The target is a carrier domain-containing protein: MDIKTIETKVADMIEGIILTKVDPDTLLIDSGLVDSLAAVDLALAVEREFGCKIPPTEIDVHLESVHTLAAFIAENGRA

The starting binder is an antibody Fv: VH: QVQLVQSGAEVKKPGASVKVSCKAFGYNFTKGTLHWVRQAPGQGLEWVGWIRPGSGNTNYAQKFQGRVTMTRDTSISTAYMELSRLRSDDTAVYYCARRLFDRRPQVIWGQGTMVTVSS VL: DIQMTQSPSSVSASVGDRVTIACRASESIGKVLNWYQQRPGKAPQLLIYAASNLGSGVPSRFSGSGSGTDFTLTINSLQPEDFATYYCQQAYKRPYTFGGGTKLEIK

In silico complex, binder last:
């Protein structure tokens, strides 16, 4: 699955959880748009959709933006 | 305690380069994203870019692309920002900043590094 | 780039006053707006995130509102420690631009 397809799926997933559209560069964690509850919901959705588990201690690392999350999924979905 | 400690003030001539360091304490340096922000004397704040210390991945504001390089050394929990081909309008305090993931966001800032570019 | 315009550029007020600072984005940023407080000689500190939520340790006399392009920061019952410069920042699209700042001075 290419990176652009992953970004599109991630953006749609995020919109479904926080009920607003975001730019691929939108800072999700730093801005507080994704709080700790939304972050858990998003992490679970990522595991369900892509088979990638986000370690609970690394949520802020990977959920910073659509771009950042898509990169994590592309790297960890290869195994 | 989470803390970011930056290198000391620098005086440079136009055309030179500067490398500012930002050493992290009290958290896993390889997690998260570290931002660099500058502030010219008497002026507002300007975002320069970010580095992801775990991977080394970077993202720069377009106006700095080609002149800024952000790196890190994970063995000493230190990030670096190097700005080349300095000119007088690069004179500013340069800050590193890191968000702590918590119930409410906190942003931890370094103390700032004054870079003065003068003939 | 998304331009962030703050008004006023400065305001003079007394302890106990209510102050409102405006921030306007050149295009919609939803609610993806931070407010920072910066005291002289210090790094900025996060005050408000996502337009209306208080940052950690921030007193309840601070509040934020707005969405889209028009945002406000309100300080109820000013305290001596509130005399500082205030910046908005959009975190919606890079570069993550700041407003020009509003300097709050004691009258």
């Amino acid at each position: 699955m290419d990176i652009k397809t992953i970004e599109t799926k991630v953006a749609d997933m995020i919109e479904g959880i926080i009920l607003t559209k975001v730019d691929p560069d939108t800072l999700l964690i730093d801005s507080g748009l994704v709080d700790s509850l939304a972050a858990v919901d998003l992490a679970l959705a990522v595991e369900r959709e892509f088979g990638c588990k986000i370690p609970p201690t690394e949520i802020d690392v990977h959920l910073e933006s659509v771009h950042t999350l898509a990169a994590f999924i592309a790297e960890n979905g290869r195994a | 305690q989470v803390q970011l400690v930056q290198s000391g003030a620098e005086v440079k001539k136009p055309g030179a380069s500067v490398k500012v360091s930002c050493k992290a304490f009290g958290y896993n340096f390889t997690k998260g994203t570290l931002h660099w922000v500058r502030q010219a004397p008497g002026q507002g704040l300007e975002w320069v870019g970010w580095i992801r210390p775990g991977s080394g991945n970077t993202n720069y504001a377009q106006k700095f692309q080609g002149r800024v390089t952000m790196t890190r050394d994970t063995s000493i929990s230190t990030a670096y920002m190097e700005l080349s081909r300095l000119r007088s309008d690069d004179t500013a305090v340069y800050y590193c900043a890191r968000r702590l993931f918590d119930r409410r966001p906190q942003v931890i800032w370094g103390q700032g590094t004054m870079v003065t570019v003068s003939s | 780039d998304i331009q962030m315009t703050q008004s006023p550029s400065s305001v003079s007020a007394s302890v106990g006053d209510r102050v409102t600072i405006a921030c306007r984005a050149s295009e919609s940023i939803g609610k993806v707006l931070n407010w920072y407080q910066q005291r002289p000689g210090k790094a900025p500190q996060l005050l408000i995130y996502a337009a209306s939520n208080l940052g950690s340790g921030v007193p309840s006399r601070f509040s934020g509102s707005g969405s889209g392009t028009d945002f406000t920061l309100t300080i109820n019952s000013l305290q001596p420690e509130d005399f500082a410069t205030y910046y908005c920042q959009q975190a919606y699209k890079r570069p993550y631009t700041f407003g020009g700042g509003t300097k709050l001075e004691i009258k």

The site spans helices and loops, mixing acidic residues such as D23, D25, D30 and D60 with hydrophobic ones such as V22, L27 and I29. At the start, CDR-L3 lies along V22 to L27, while the heavy chain reaches D30 and D60. Binder residues carry H: or L: for the heavy or light chain, numbered sequentially along each, and target residues have no prefix. Every structure and outcome here is computed, and none is measured. Each mutant is built on the working design, the best so far, and replaces it only by improving on it.

Where does Y to R at position L:92 stand relative to the starting design?

Prediction: Far behind. The tyrosine rests against V22 and D23 while its backbone hydrogen-bonds to T26. The mutant has no reliable modelled placement, so we can only infer that a flexible, charged side chain replaces the ring poorly.

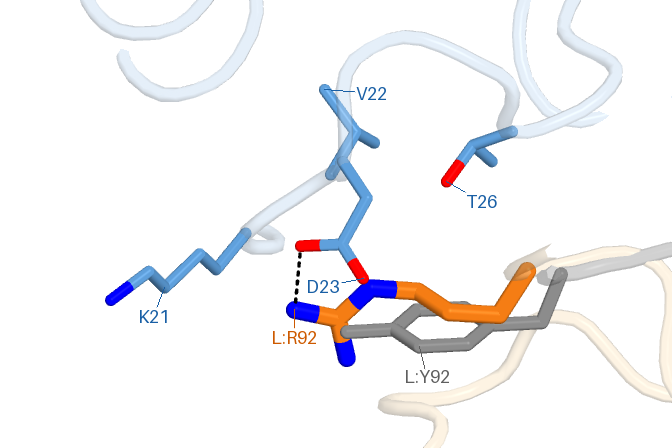
Y (gray) to R (orange) at position L:92, with target residues K21, V22, D23 and T26 in blue. Here and below, any dashes link polar atoms that lie close in one sampled model; only those that persist from model to model count as bonds in the text.

Do Y to K at position L:49 and K to H at position L:93 improve predicted binding?

Prediction: No, a regression. L:Y49 lies against S31 and G32, and L:K93 against D23. The new contacts are uncertain, and either mutation could be responsible.

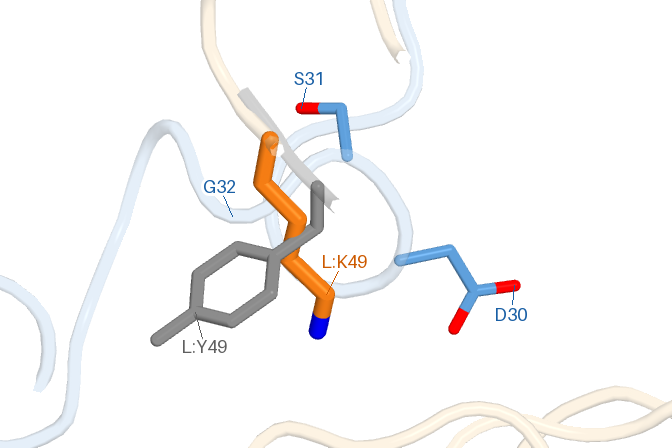
Y to K at position L:49, with target D30, S31 and G32.

Following A to L at position L:91 and Y to P at position L:92, how does the binder compare?

Prediction: It is expected to bind far worse. The original residues form backbone hydrogen bonds with L27 and T26, respectively. Proline lacks an amide hydrogen and could disrupt this pairing, though no dependable structure emerges to show it.

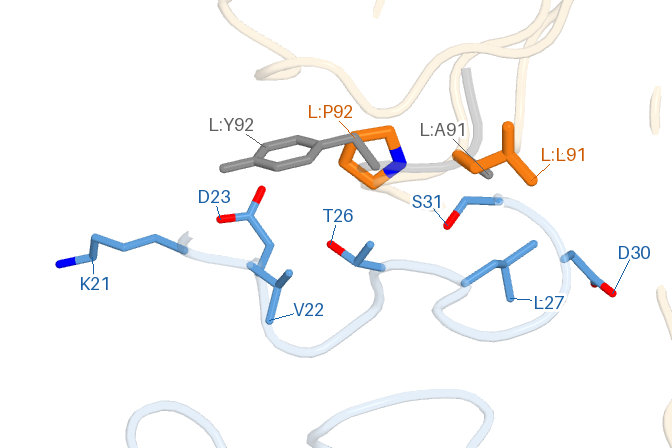
A to L at position L:91 and Y to P at position L:92, with target V22, T26 and L27.

Does Y to N at position L:92 make a weaker binder?

Prediction: Yes, much weaker in the model. Its placement is unresolved, but small, polar asparagine plausibly cannot cover V22 as the ring does.

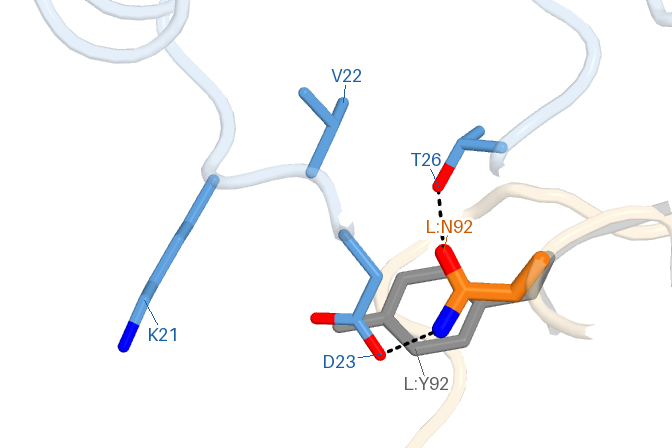
Y to N at position L:92, with target V22, D23 and T26.

With G to E at position L:30, is the complex more or less stable?

Prediction: More stable, as modelled. Glycine makes no lasting contact, whereas glutamate reaches T20 and K21. The added surface, perhaps helped by the lysine's opposite charge, seems to outweigh the loss of contacts between H:F101 and D60 and between L:Y49 and S31. This mutant becomes the working design.

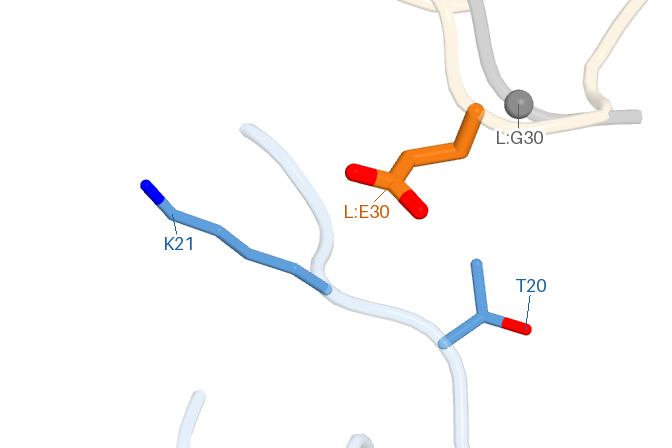
G to E at position L:30, with target T20 and K21.

Where do H to D at position H:35 and Y to F at position L:96 leave the binder?

Prediction: Far behind the working design. H:H35 hydrogen-bonds to D30, while aspartate loses that contact and may repel the acid. Phenylalanine still touches L27 but lacks the hydroxyl that bonds to the D25 backbone. The two costs cannot be separated.

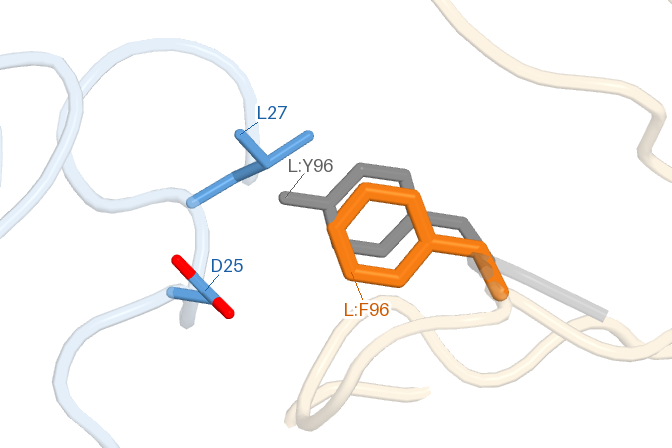
Y to F at position L:96, with target D25 and L27.

Are E to K at position L:30 and Y to F at position L:96 an improvement?

Prediction: No, a large regression. The mutant cannot be placed with confidence. A positive charge beside K21 and the missing hydroxyl near D25 are both plausible causes.

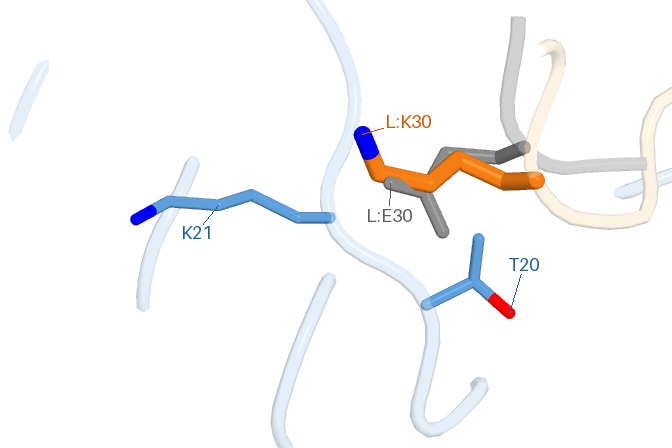
E to K at position L:30, with target T20 and K21.

After V to L at position L:32, how does binding compare?

Prediction: It is computed to be far worse. Valine sits against T26 and L33. Leucine yields no trustworthy arrangement, which may mean that the space is too tight for a longer side chain.

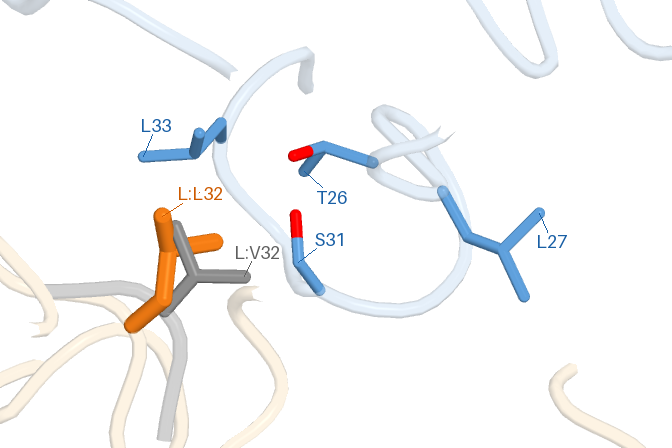
V to L at position L:32, with target T26, L27, S31 and L33.

Does Y to E at position L:92 weaken binding?

Prediction: Yes, modelled binding is much weaker. Glutamate keeps the backbone bonds to T26 and adds another hydrogen bond there, while H:H35 gains contact with L27 and L:K31 with T20. However, packing against V22 and T26 disappears, and an acid now adjoins D23. The gains apparently cannot make up for the ring.

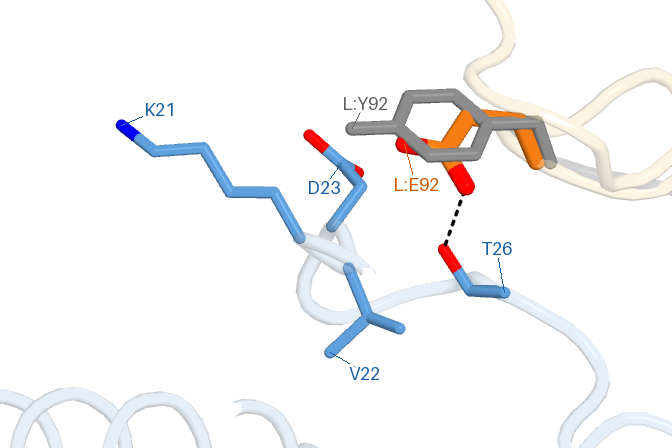
Y to E at position L:92, with target V22, D23 and T26.

Does T to R at position H:33 make the complex more or less stable?

Prediction: About equally stable in the model. Threonine only grazes D30 and E64, whereas arginine forms salt bridges with both. L:K31 also gains T20, but H:R52 loses E64. The cost of stripping water from the charges may cancel the benefit, and the mutation is not kept.

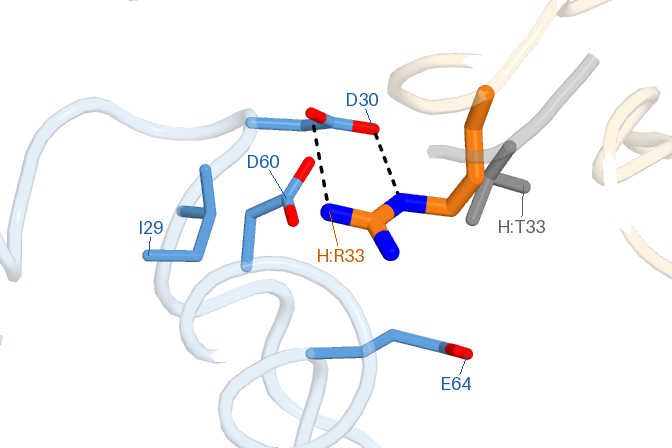
T to R at position H:33, with target D30 and E64.

Where does a mutant with R to G at position H:99 and Y to R at position L:96 stand?

Prediction: Far behind. H:R99 leans on D30, and L:Y96 engages D25 and L27. The resulting contacts are unclear, but the binder probably loses support from both CDR3 loops.

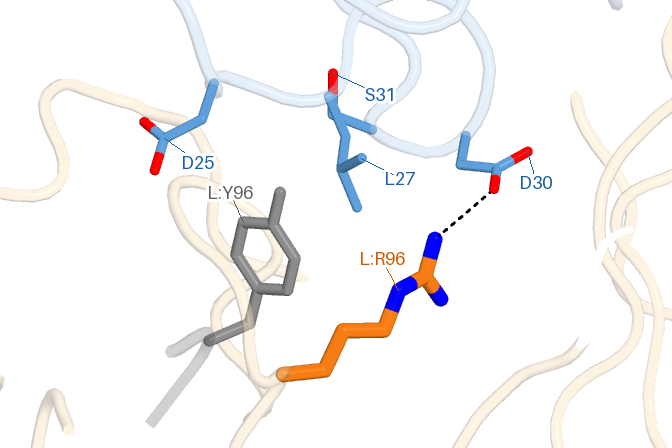
Y to R at position L:96, with target D25, L27 and D30.

Do Y to I at position L:92 and Y to F at position L:96 improve predicted binding?

Prediction: No, it falls sharply. These tyrosines together cover V22, D23 and D25 to L27. No convincing complex results, suggesting that hydrophobicity alone cannot replace their shape and hydrogen bonding.

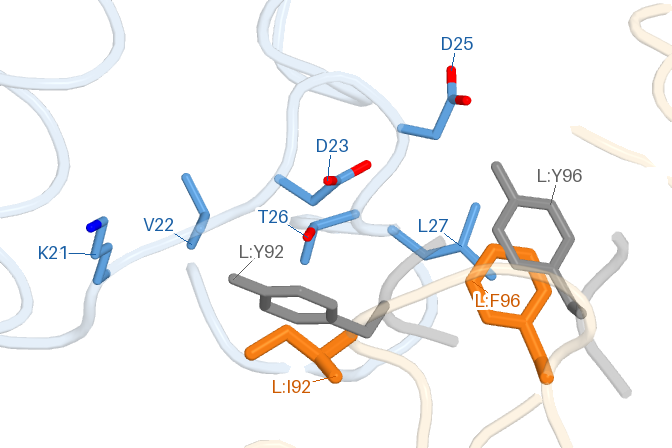
Y to I at position L:92 and Y to F at position L:96, with target V22, D25 and L27.

Following Y to P at position L:92 alone, how does the binder compare?

Prediction: It is expected to bind far worse. Its position on the target is uncertain. Proline removes the aromatic ring and may distort the backbone facing T26, and it does this damage without any mutation at L:91.

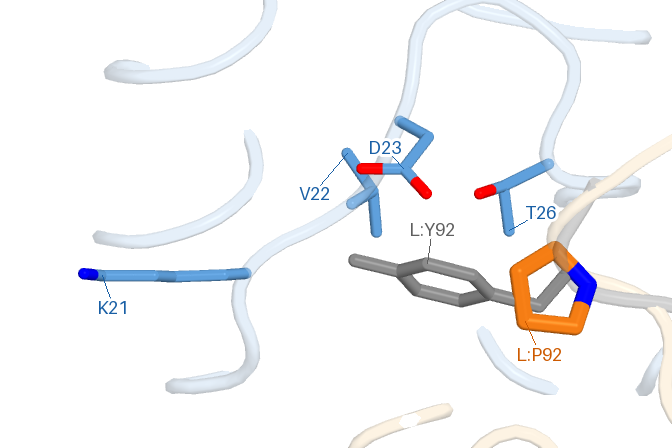
Y to P at position L:92, with target V22, D23 and T26.

Do G to S at position H:54 and K to I at position L:31 make a weaker binder?

Prediction: No, modelled binding is in fact stronger. Serine brushes V61, where glycine has no regular contact. Isoleucine meets L33 as lysine does, and may suit that hydrophobic neighbour better. H:F101 regains D60, while H:R52 loses E64. Neither mutation can take sole credit, and both enter the working design.

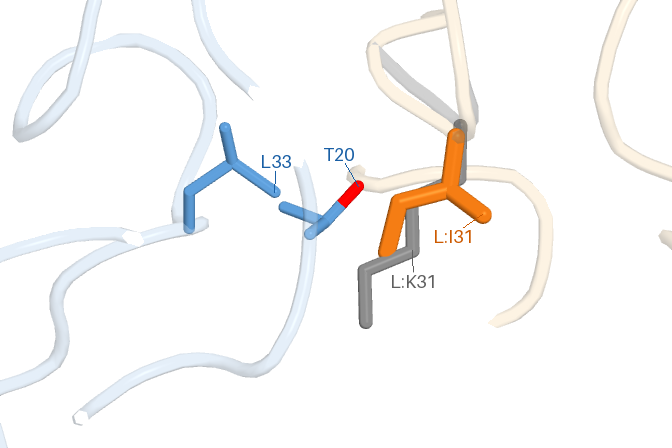
K to I at position L:31, with target T20 and L33.

With F to D at position H:101, is the complex more or less stable?

Prediction: Less stable, as computed. Phenylalanine lies against I29 and D60. Aspartate holds neither, presumably being ill suited to a hydrophobic and acidic patch. New contacts from H:W50 and H:R52 to E64, and a hydrogen bond from H:R99 to the I29 backbone, do not compensate.

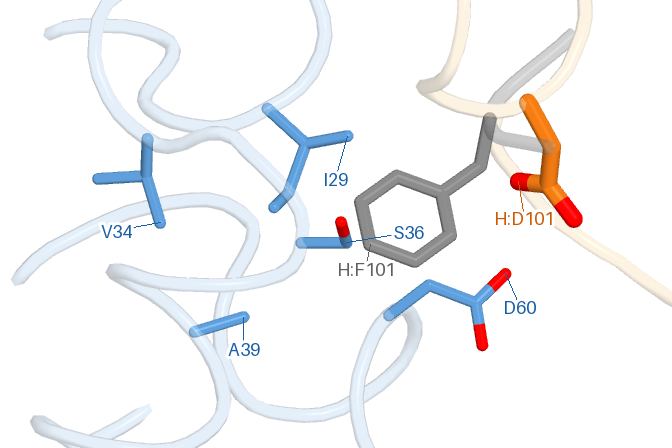
F to D at position H:101, with target I29, S36 and D60.

Where do A to I at position L:50 and Y to I at position L:92 put the binder?

Prediction: Behind the working design. L:I50 turns alanine's glancing contact into packing against S31, G32 and L33, and H:R99 gains a bond to the S31 backbone. L:I92 keeps the T26 backbone bonds but gives up V22 and D23, while L:V32 loses T26. The missing ring is again the likely cost.

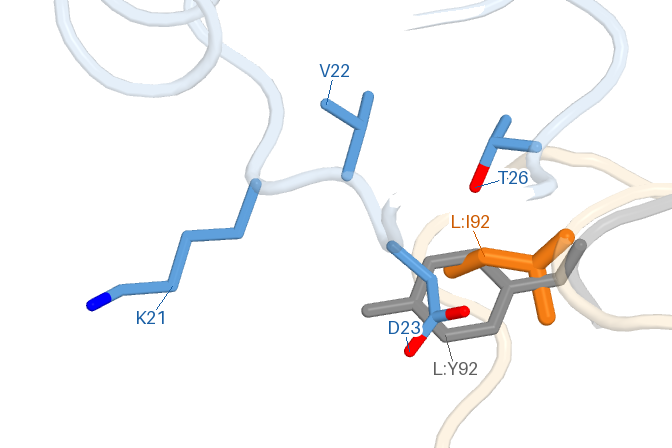
Y to I at position L:92, with target V22, D23 and T26.

Are F to I at position H:101 and Y to I at position L:96 an improvement?

Prediction: No, a regression. H:I101 merely skims I29 and D30, and L:I96 lets go of D25 and L27. The binder shifts, bringing H:W50 against L27, D30 and E64, but separating H:H35 and H:R99 from D30, and L:E30 from K21. The rings may together help set its orientation.

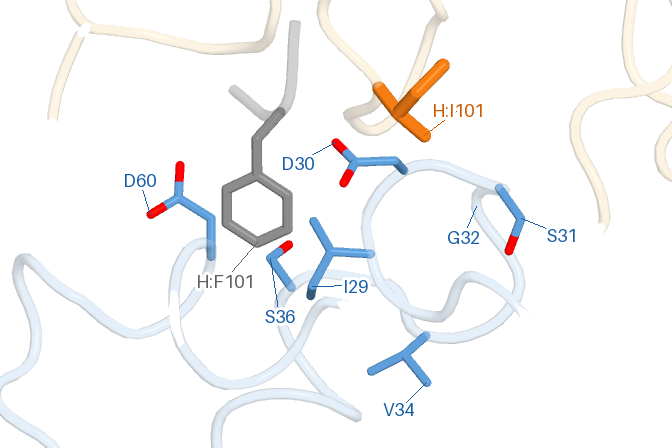
F to I at position H:101, with target I29, D30 and D60.

Following A to L at position L:91 and R to K at position L:94, how does the binder compare?

Prediction: It is expected to bind better. Leucine keeps alanine's backbone bond and packing with L27 and extends to D30 and S31. Lysine still touches D25, though without arginine's salt bridge, and H:R52 regains E64. Fuller packing is a plausible explanation, but neither mutation is tested alone. Both are kept.

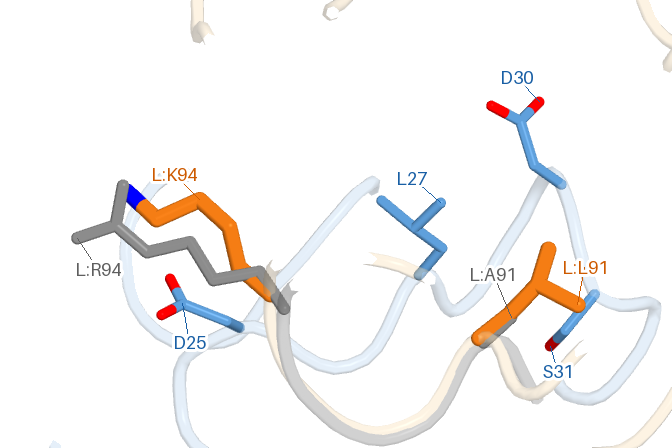
A to L at position L:91 and R to K at position L:94, with target D25, L27, D30 and S31.

The best design overall carries L:E30, L:I31, L:L91, L:K94 and H:S54, and is predicted to bind far better than the start, with a confidently modelled interface.

Its sequence is: VH: QVQLVQSGAEVKKPGASVKVSCKAFGYNFTKGTLHWVRQAPGQGLEWVGWIRPSSGNTNYAQKFQGRVTMTRDTSISTAYMELSRLRSDDTAVYYCARRLFDRRPQVIWGQGTMVTVSS VL: DIQMTQSPSSVSASVGDRVTIACRASESIEIVLNWYQQRPGKAPQLLIYAASNLGSGVPSRFSGSGSGTDFTLTINSLQPEDFATYYCQQLYKKPYTFGGGTKLEIK

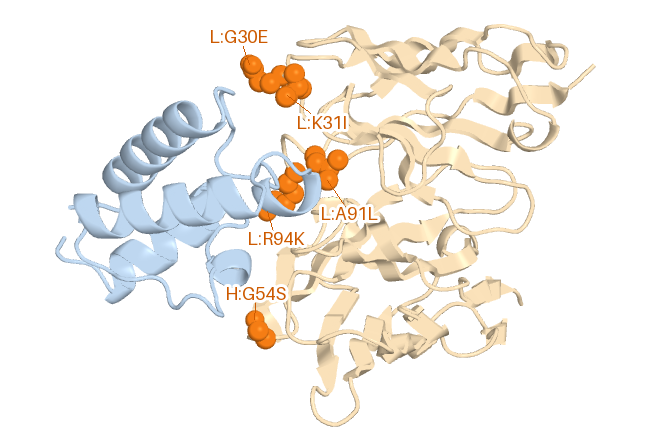
The final complex, with the target pale blue, the binder pale orange and side chains that differ from the start as orange spheres.

What, then, does this target want? The predictions favor a CDR-L3 backbone that pairs with T26 and L27, with tyrosine at L:92 covering V22 and D23. They favor glutamate at L:30 beside K21, compact valine at L:32, and phenylalanine at H:101 against I29.

Less directly, through paired mutations, they support tyrosine at L:96 bonding to the D25 backbone, histidine at H:35 and arginine at H:99 around D30, leucine at L:91 over L27, and isoleucine at L:31 against L33.

They disfavor every tested replacement of L:Y92, leucine at L:32, and acids facing the target's aspartates. Extra salt bridges or hydrogen bonds do not by themselves ensure better predicted binding, especially when aromatic packing is given up to make them.